Engineer: What is the target, and where is the site?

Analyst: It is uronate isomerase from Vibrio, possibly just one domain. The site is a helical surface with both nonpolar and charged side chains.

Engineer: The target sequence is: MTLNNTRVRELLIKMAYHRQTCLPLVDPHSHMNIARSAYRFVKIEKVMIKKMVDLFFDQNGDDFIAEHANKTGIATLGNYKEMHFMNAQLLNELKQLLRELDDANLTALISYWVAALQVENDELEKHLPQGE

The starting design, an 80-residue minibinder, is: MKLKDAPPSIRAAVIFAIIRRGPSGELTPEQRKELREKVKNILKKVFGFTEEEAEEAAKDLPEFRREVIKNYPKYKQYEP

Computed backbone of the complex, before any changes:
């Protein structure tokens, strides 16, 4: 790996914090389409965080990310419209990271996951309440 | 640009749409339209394609899909 580890670590902290703020909206047992899309987004995010920690940290990466995400705050999102907006902001940061990567295999792997996150946020958008 | 000529990153993202959230086998006309729109949205939203660029890339999507499905084991490396 030849990436700027500081840049990646900061992004992972933001992803972990984002995931934490979304948790009250996640219901893995719901049969509502919007709740299932929200759950899948957070699930993909969790897997992506774990894989990237394994790639970019020698040890204690999970603890480092969790500790710093907790220091960012204890905000929670109140509705799916807010989640959709915050998901889009996170996606913009991930797309910027893709432009900075110089390892073809890593870029392909991350692009696959970013596409997955984008698809789920598009599904979330489809099910947002009209005008509300 | 054609999908077969796209960088590995763009191909990987399109492969996701084909494998993980798309139907397998022969597609109905409705399924082809849905897949095409999903791919175009990925290209525009993740990689900054214009609508025109996304339309051009989508032209070889049926052939690219056949190649992806034929070679599916090769792409399992992207899964967690």
């Amino acid at each position: 790996m030849t990436l700027n580890n500081t840049r990646v670590r900061e992004l992972l902290i933001k992803m972990a914090y984002h995931r934490q703020t979304c948790l009250p909206l996640v219901d893995p047992h719901s049969h509502m389409n919007i709740a299932r899309s929200a759950y899948r987004f957070v699930k993909i995010e969790k897997v992506m965080i774990k894989k990237m920690v394994d790639l970019f940290f020698d040890q204690n990466g999970d603890d480092f990310i969790a500790e710093h995400a907790n220091k960012t705050g204890i905000a929670t999102l109140g509705n799916y419209k807010e989640m959709h907006f915050m998901n889009a902001q996170l996606l913009n940061e991930l797309k910027q990271l893709l432009r900075e990567l110089d390892d073809a295999n890593l870029t392909a792997l991350i692009s696959y996951w970013v596409a997955a996150l984008q698809v789920e946020n598009d599904e979330l958008e489809k099910h947002l309440p009209q005008g509300e | 640009m054609k999908l077969k000529d796209a960088p590995p990153s763009i191909r990987a993202a399109v492969i996701f749409a084909i494998i993980r959230r798309g139907p397998s086998g022969e597609l109905t006309p409705e399924q082809r339209k849905e897949l095409r729109e999903k791919v175009k949205n990925i290209l525009k939203k993740v990689f900054g394609f214009t609508e025109e660029e996304a339309e051009e890339a989508a032209k070889d999507l049926p052939e690219f899909r056949r190649e992806v499905i034929k070679n599916y084991p090769k792409y399992k490396q992207y899964e967690p």

What are the outcomes based on?

Analyst: The structures are predicted and every binding outcome is computed from them, so nothing is measured.

Engineer: The first trial mutates binder Ser9 to Thr. How does that affect binding?

Analyst: Predicted binding suffers badly. Ser9, in the first helix, rests against target Thr107, and the variant has no reliable placement. The branched side chain may fit poorly there.

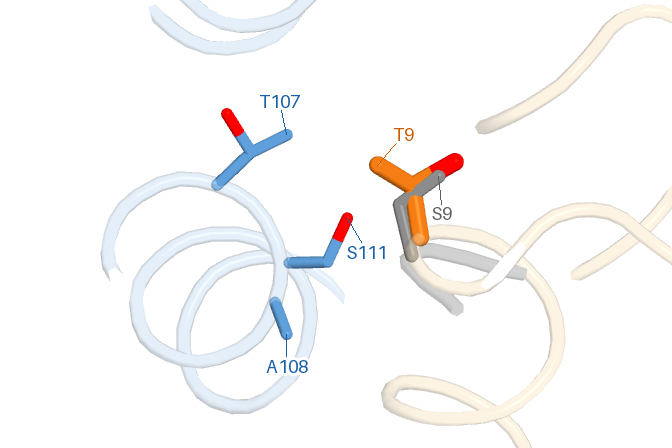
Ser9 to Thr near target Thr107, Ala108 and Ser111, with the old side chain gray, the new one orange and target residues blue. Dashes in these pictures mark polar contacts in a single prediction; the text counts only contacts that most of the models share.

Engineer: Evaluate Ala13 to Phe with Val46 to Trp.

Analyst: Predicted affinity falls sharply. Ala13 grazes target Ser111, Tyr112 and Ala115, while Val46, in the second helix, meets target Val114 and Gln118. No dependable pose emerges, and either large ring could be crowding the interface.

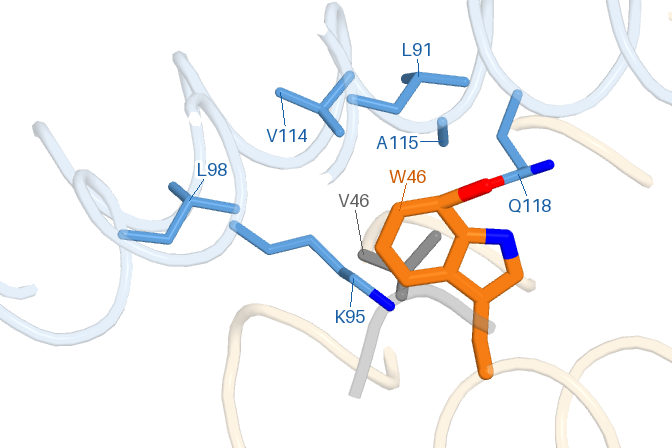
Val46 to Trp near target Lys95, Val114 and Gln118.

Engineer: What is the effect of Ser9 to Tyr with Val46 to Gln?

Analyst: Negative, strongly so in the prediction. The model cannot settle on a complex. Tyrosine adds bulk beside target Thr107 and glutamine brings polarity to target Val114, but their effects are inseparable.

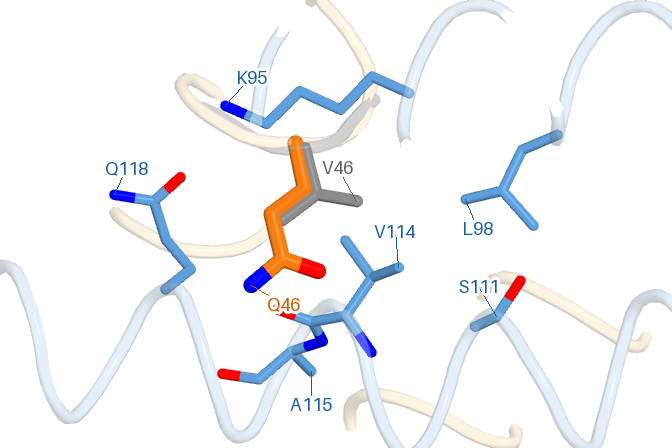
Val46 to Gln, overlaid on the parent's pose, near target Val114 and Gln118.

Engineer: Describe the consequence of Ser9 to Glu with Val46 to His.

Analyst: A steep predicted decline. The docking is again uncertain. Both replacements are larger, and a polar ring may suit target Val114 less well than valine does.

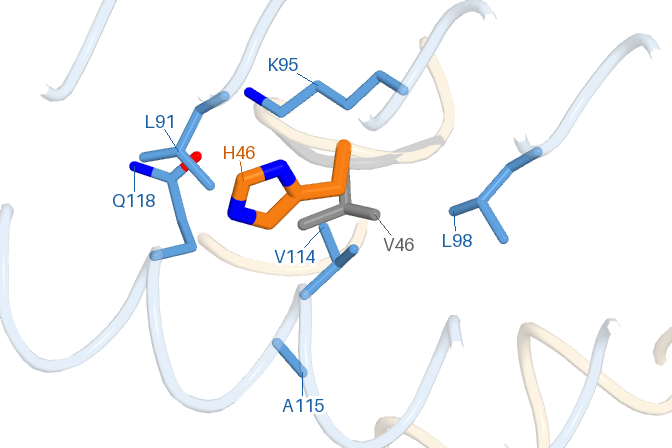
Val46 to His, overlaid on the parent's pose, near target Val114 and Gln118.

Engineer: Characterise Pro8 to Ala with Val46 to Gly.

Analyst: Very unfavourable for modelled binding. Pro8 only brushes target Ala108, and the variant finds no convincing pose. Glycine removes the side chain facing target Val114 and may loosen the helix, though losing proline could also matter.

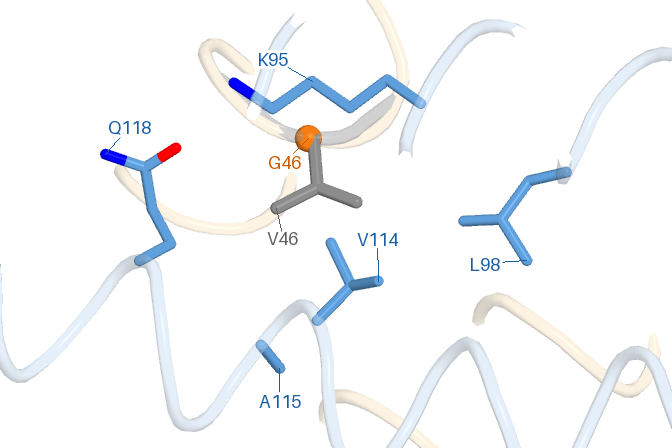
Val46 to Gly, overlaid on the parent's pose, near target Val114 and Gln118.

Engineer: What does Phe16 to Tyr do to affinity?

Analyst: Predicted affinity increases, and this becomes the parent sequence. The first-helix ring still lies against target Tyr112, Ala115, Ala116 and Val119. Binder Arg20 gains contact with target Val119 and a salt bridge to Glu120, despite nearing the like-charged Arg40. The benefit may therefore be indirect.

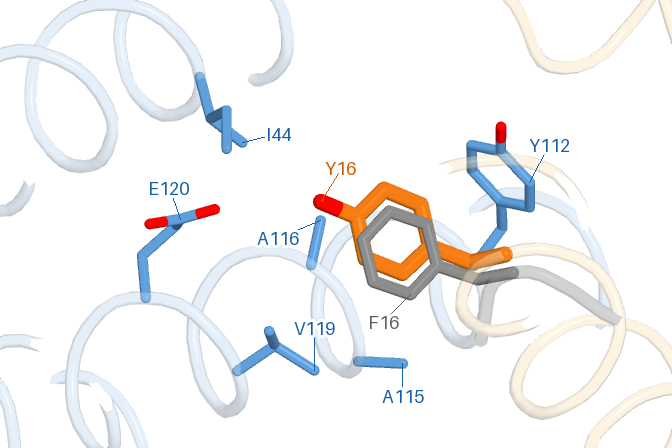
Phe16 to Tyr among target Tyr112, Ala115, Ala116, Val119 and Glu120.

Engineer: What is the effect of Tyr16 to Ala with Lys45 to Ile?

Analyst: The prediction is strongly negative. Ala16 reaches only target Tyr112. Ile45, in the second helix, keeps contact with target Lys95 and Gln118 but loses lysine's salt bridge to Asp122. Either loss could be costly.

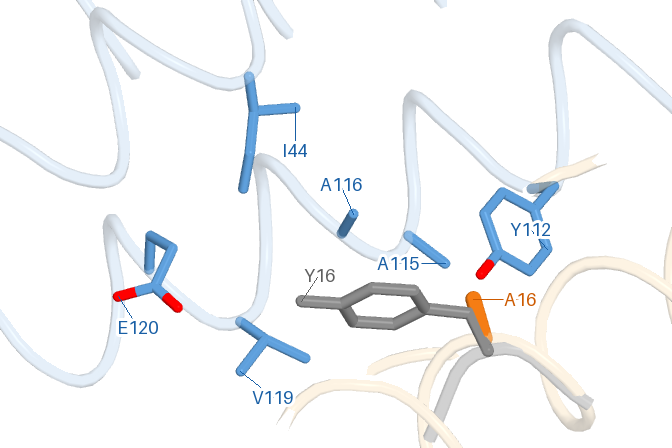
Tyr16 to Ala near target Tyr112, Ala115, Ala116 and Val119.

Engineer: And the consequence of Ala12 to Gly with Tyr78 to Phe?

Analyst: A predicted improvement, and both mutations join the parent sequence. Gly12 merely skims target Ala108, which alanine pressed against. Phe78, in the third helix, keeps target Leu109 and Tyr112, adding Ala108 and a backbone hydrogen bond with Trp113. Binder Pro8 now meets target Ala104 and Thr107, and binder Ser9 forms a backbone hydrogen bond with target Ser111. Trimming may let the surfaces close, but neither mutation earns separate credit.

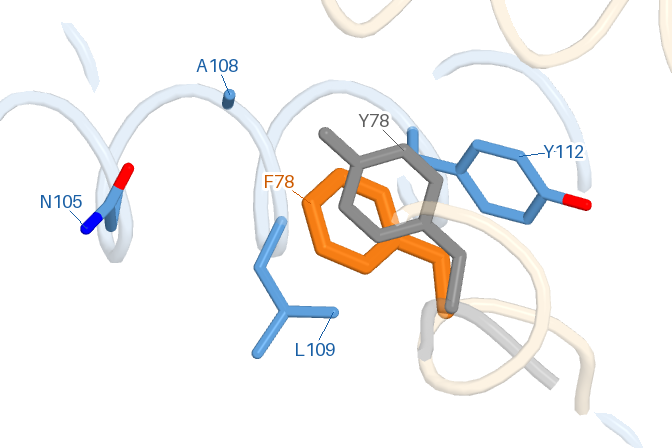
Tyr78 to Phe near target Ala108, Leu109 and Tyr112.

Engineer: How does binding respond to Tyr16 to His with Ile19 to Val?

Analyst: It is expected to suffer greatly. No trustworthy complex is predicted. Ile19 has only a glancing contact with target Tyr112, so the smaller, more polar ring at 16 is the likelier cause.

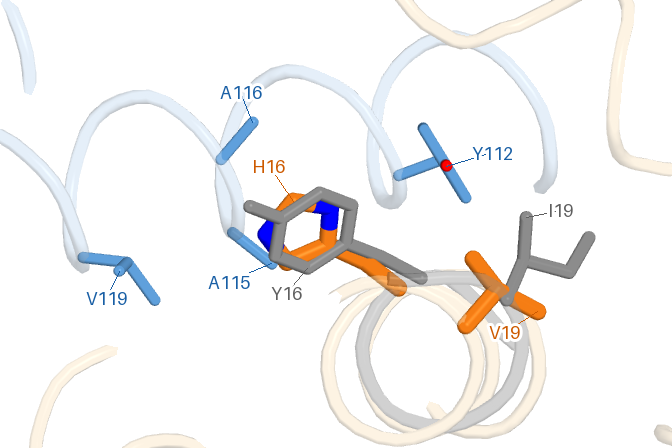
Tyr16 to His and Ile19 to Val near target Tyr112, Ala115, Ala116 and Val119.

Engineer: Evaluate Ser9 to Glu with Tyr16 to His.

Analyst: Computed affinity drops steeply. Glu9 keeps the backbone hydrogen bond with target Ser111 and adds contact with Thr107. His16 retains target Tyr112, Ala115 and Ala116 but misses Val119, which may be the damaging change.

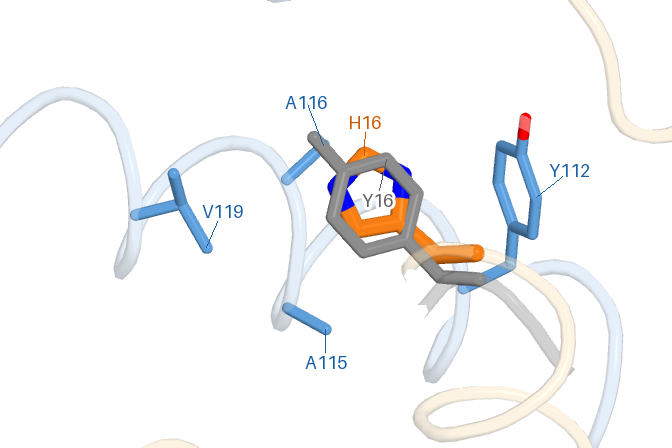
Tyr16 to His near target Tyr112, Ala115, Ala116 and Val119.

Engineer: Ser9 to Leu with Gly12 to Phe?

Analyst: Negative, by a wide predicted margin. The binder has no credible placement. Both original residues are small and sit near target Ser111, so bulk plausibly holds the first helix away.

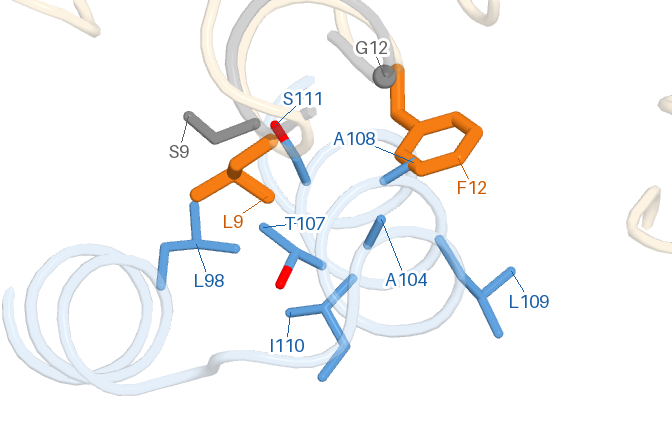
Ser9 to Leu and Gly12 to Phe, overlaid on the parent's pose, near target Thr107, Ala108 and Ser111.

Engineer: What follows from Ser24 to Asn?

Analyst: A large predicted decline. Neither residue at this loop position touches the target consistently. Binder Phe78 loses its backbone hydrogen bond with target Trp113, and binder Pro80 leaves target Val47, but the contacts do not explain why.

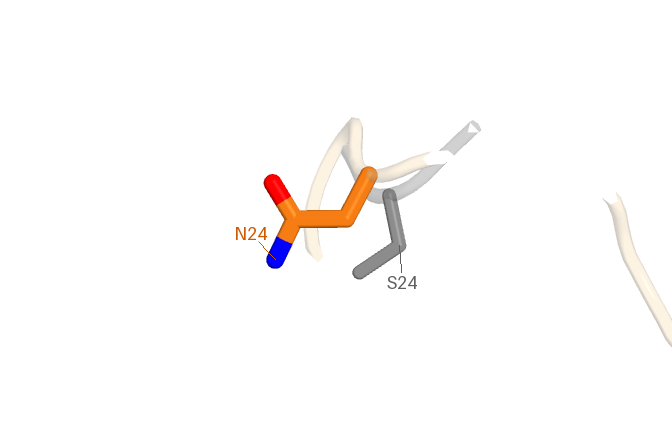
Ser24 to Asn, with the old binder overlaid on the new pose and no target residue close enough to draw.

Engineer: Characterise Tyr16 to His alone.

Analyst: Highly unfavourable for predicted binding. Histidine again falls short of target Val119 while keeping tyrosine's other partners. This mutation is thus harmful by itself, probably because it covers the nonpolar patch less well.

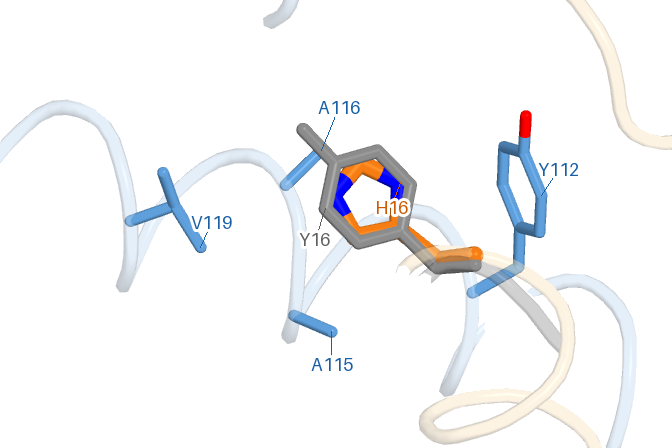
The single mutation Tyr16 to His near target Tyr112, Ala115, Ala116 and Val119.

Engineer: How does affinity fare with Val46 to Trp and Phe78 to Leu?

Analyst: Modelled affinity decreases sharply, with no secure pose. Tryptophan may overfill valine's place by target Lys95 and Gln118, while leucine gives up the ring against target Leu109 and Tyr112. Either could be responsible.

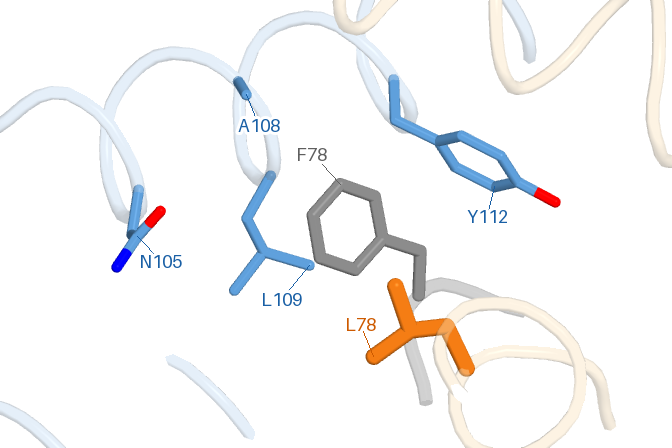
Phe78 to Leu, overlaid on the parent's pose, near target Ala108, Leu109 and Tyr112.

Engineer: What is the effect of Lys38 to Ile with Gln77 to Glu?

Analyst: Positive in the prediction, so the parent sequence takes both. In the second helix, Ile38 meets target Val119, where lysine has no lasting contact. In the third, Glu77 replaces a backbone hydrogen bond to target Lys51 with a salt bridge. Binder Ala13 also settles against target Ser111, and binder Tyr16 hydrogen-bonds to target Glu120, although Phe78 loses some contacts. Both mutations look chemically complementary, but this trial cannot divide the credit.

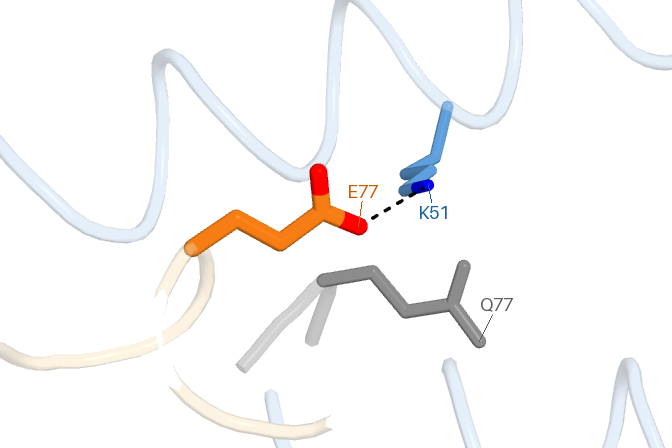
Gln77 to Glu beside target Lys51, with the old binder overlaid on the new pose.

Engineer: Describe the result of Ala13 to Leu with Glu77 to Tyr.

Analyst: A severe predicted decline. The complex becomes uncertain. Leucine may be too large beside target Ser111, and tyrosine lacks the charge to pair with target Lys51.

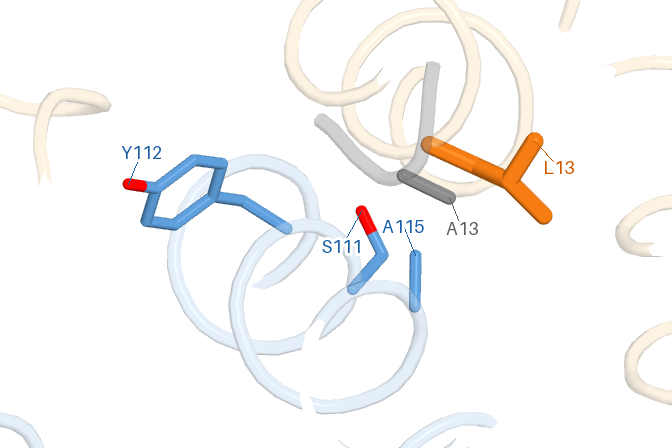
Ala13 to Leu near target Ser111, Tyr112 and Ala115.

Engineer: What does changing Glu77 to Gln do to binding?

Analyst: Predicted binding suffers. Glutamine loses the salt bridge and hardly reaches target Lys51, and binder Tyr16 loses its hydrogen bond to target Glu120. With Ile38 still present, this isolates a benefit from glutamate, most likely its charge.

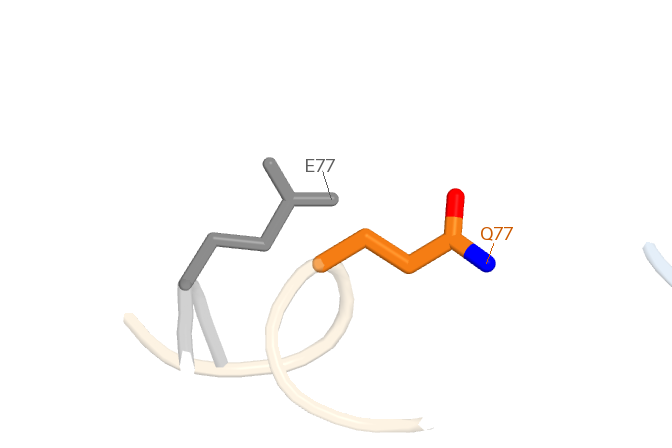
Glu77 to Gln, with the old binder overlaid on the new pose and no target residue close enough to draw.

Engineer: Evaluate Tyr16 to Lys with Ile19 to Val.

Analyst: Expected affinity falls a long way. Lys16 keeps only target Ala116, and Val19 loses isoleucine's light touch on target Tyr112. The binder shifts, pulling its Pro8 off target Ala104 and Thr107. A flexible, charged chain probably substitutes poorly for the ring.

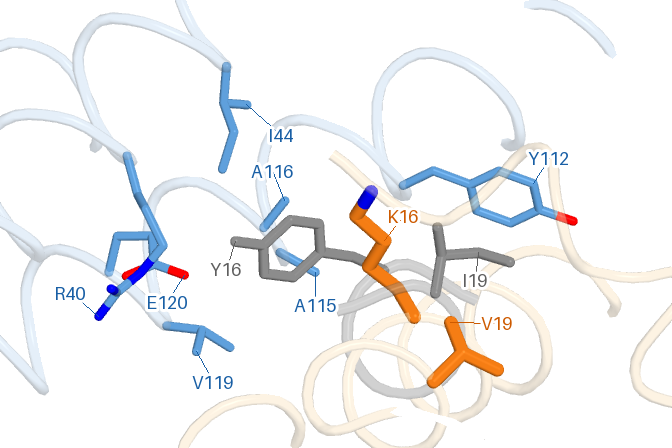
Tyr16 to Lys and Ile19 to Val near target Tyr112, Ala116, Val119 and Glu120.

Engineer: Which design is best overall?

Analyst: The one carrying Ala12 to Gly, Phe16 to Tyr, Lys38 to Ile, Gln77 to Glu and Tyr78 to Phe. It has a confidently modelled interface and is predicted to bind far better than the start.

Its sequence is: MKLKDAPPSIRGAVIYAIIRRGPSGELTPEQRKELREIVKNILKKVFGFTEEEAEEAAKDLPEFRREVIKNYPKYKEFEP

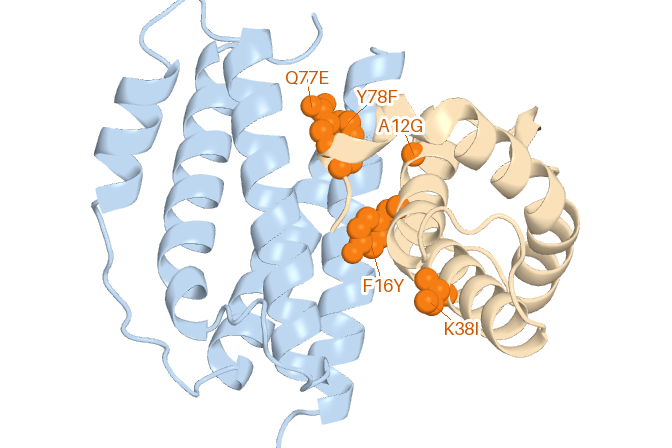
The final complex, with the target pale blue, the binder pale orange and side chains that differ from the start as orange spheres.

Engineer: What does this target want from a binder?

Analyst: The predictions favour tyrosine at binder position 16, covering target Tyr112, Ala115, Ala116 and Val119 and reaching Glu120. They also favour glutamate at 77 opposite target Lys51, and serine over threonine at 9.

Mutations made in pairs give weaker support for small residues at 12 and 13 near target Ser111, valine at 46 by target Val114 and Gln118, isoleucine at 38 on target Val119, and phenylalanine at 78 against target Leu109 and Tyr112. Binder Arg20 and Lys45 supply modelled salt bridges to target Glu120 and Asp122.

The predictions argue against bulk at 9, 12, 13 and 46, smaller or charged side chains at 16, and losing the charge at 77. Even loop Ser24, away from the target, is best not changed to asparagine.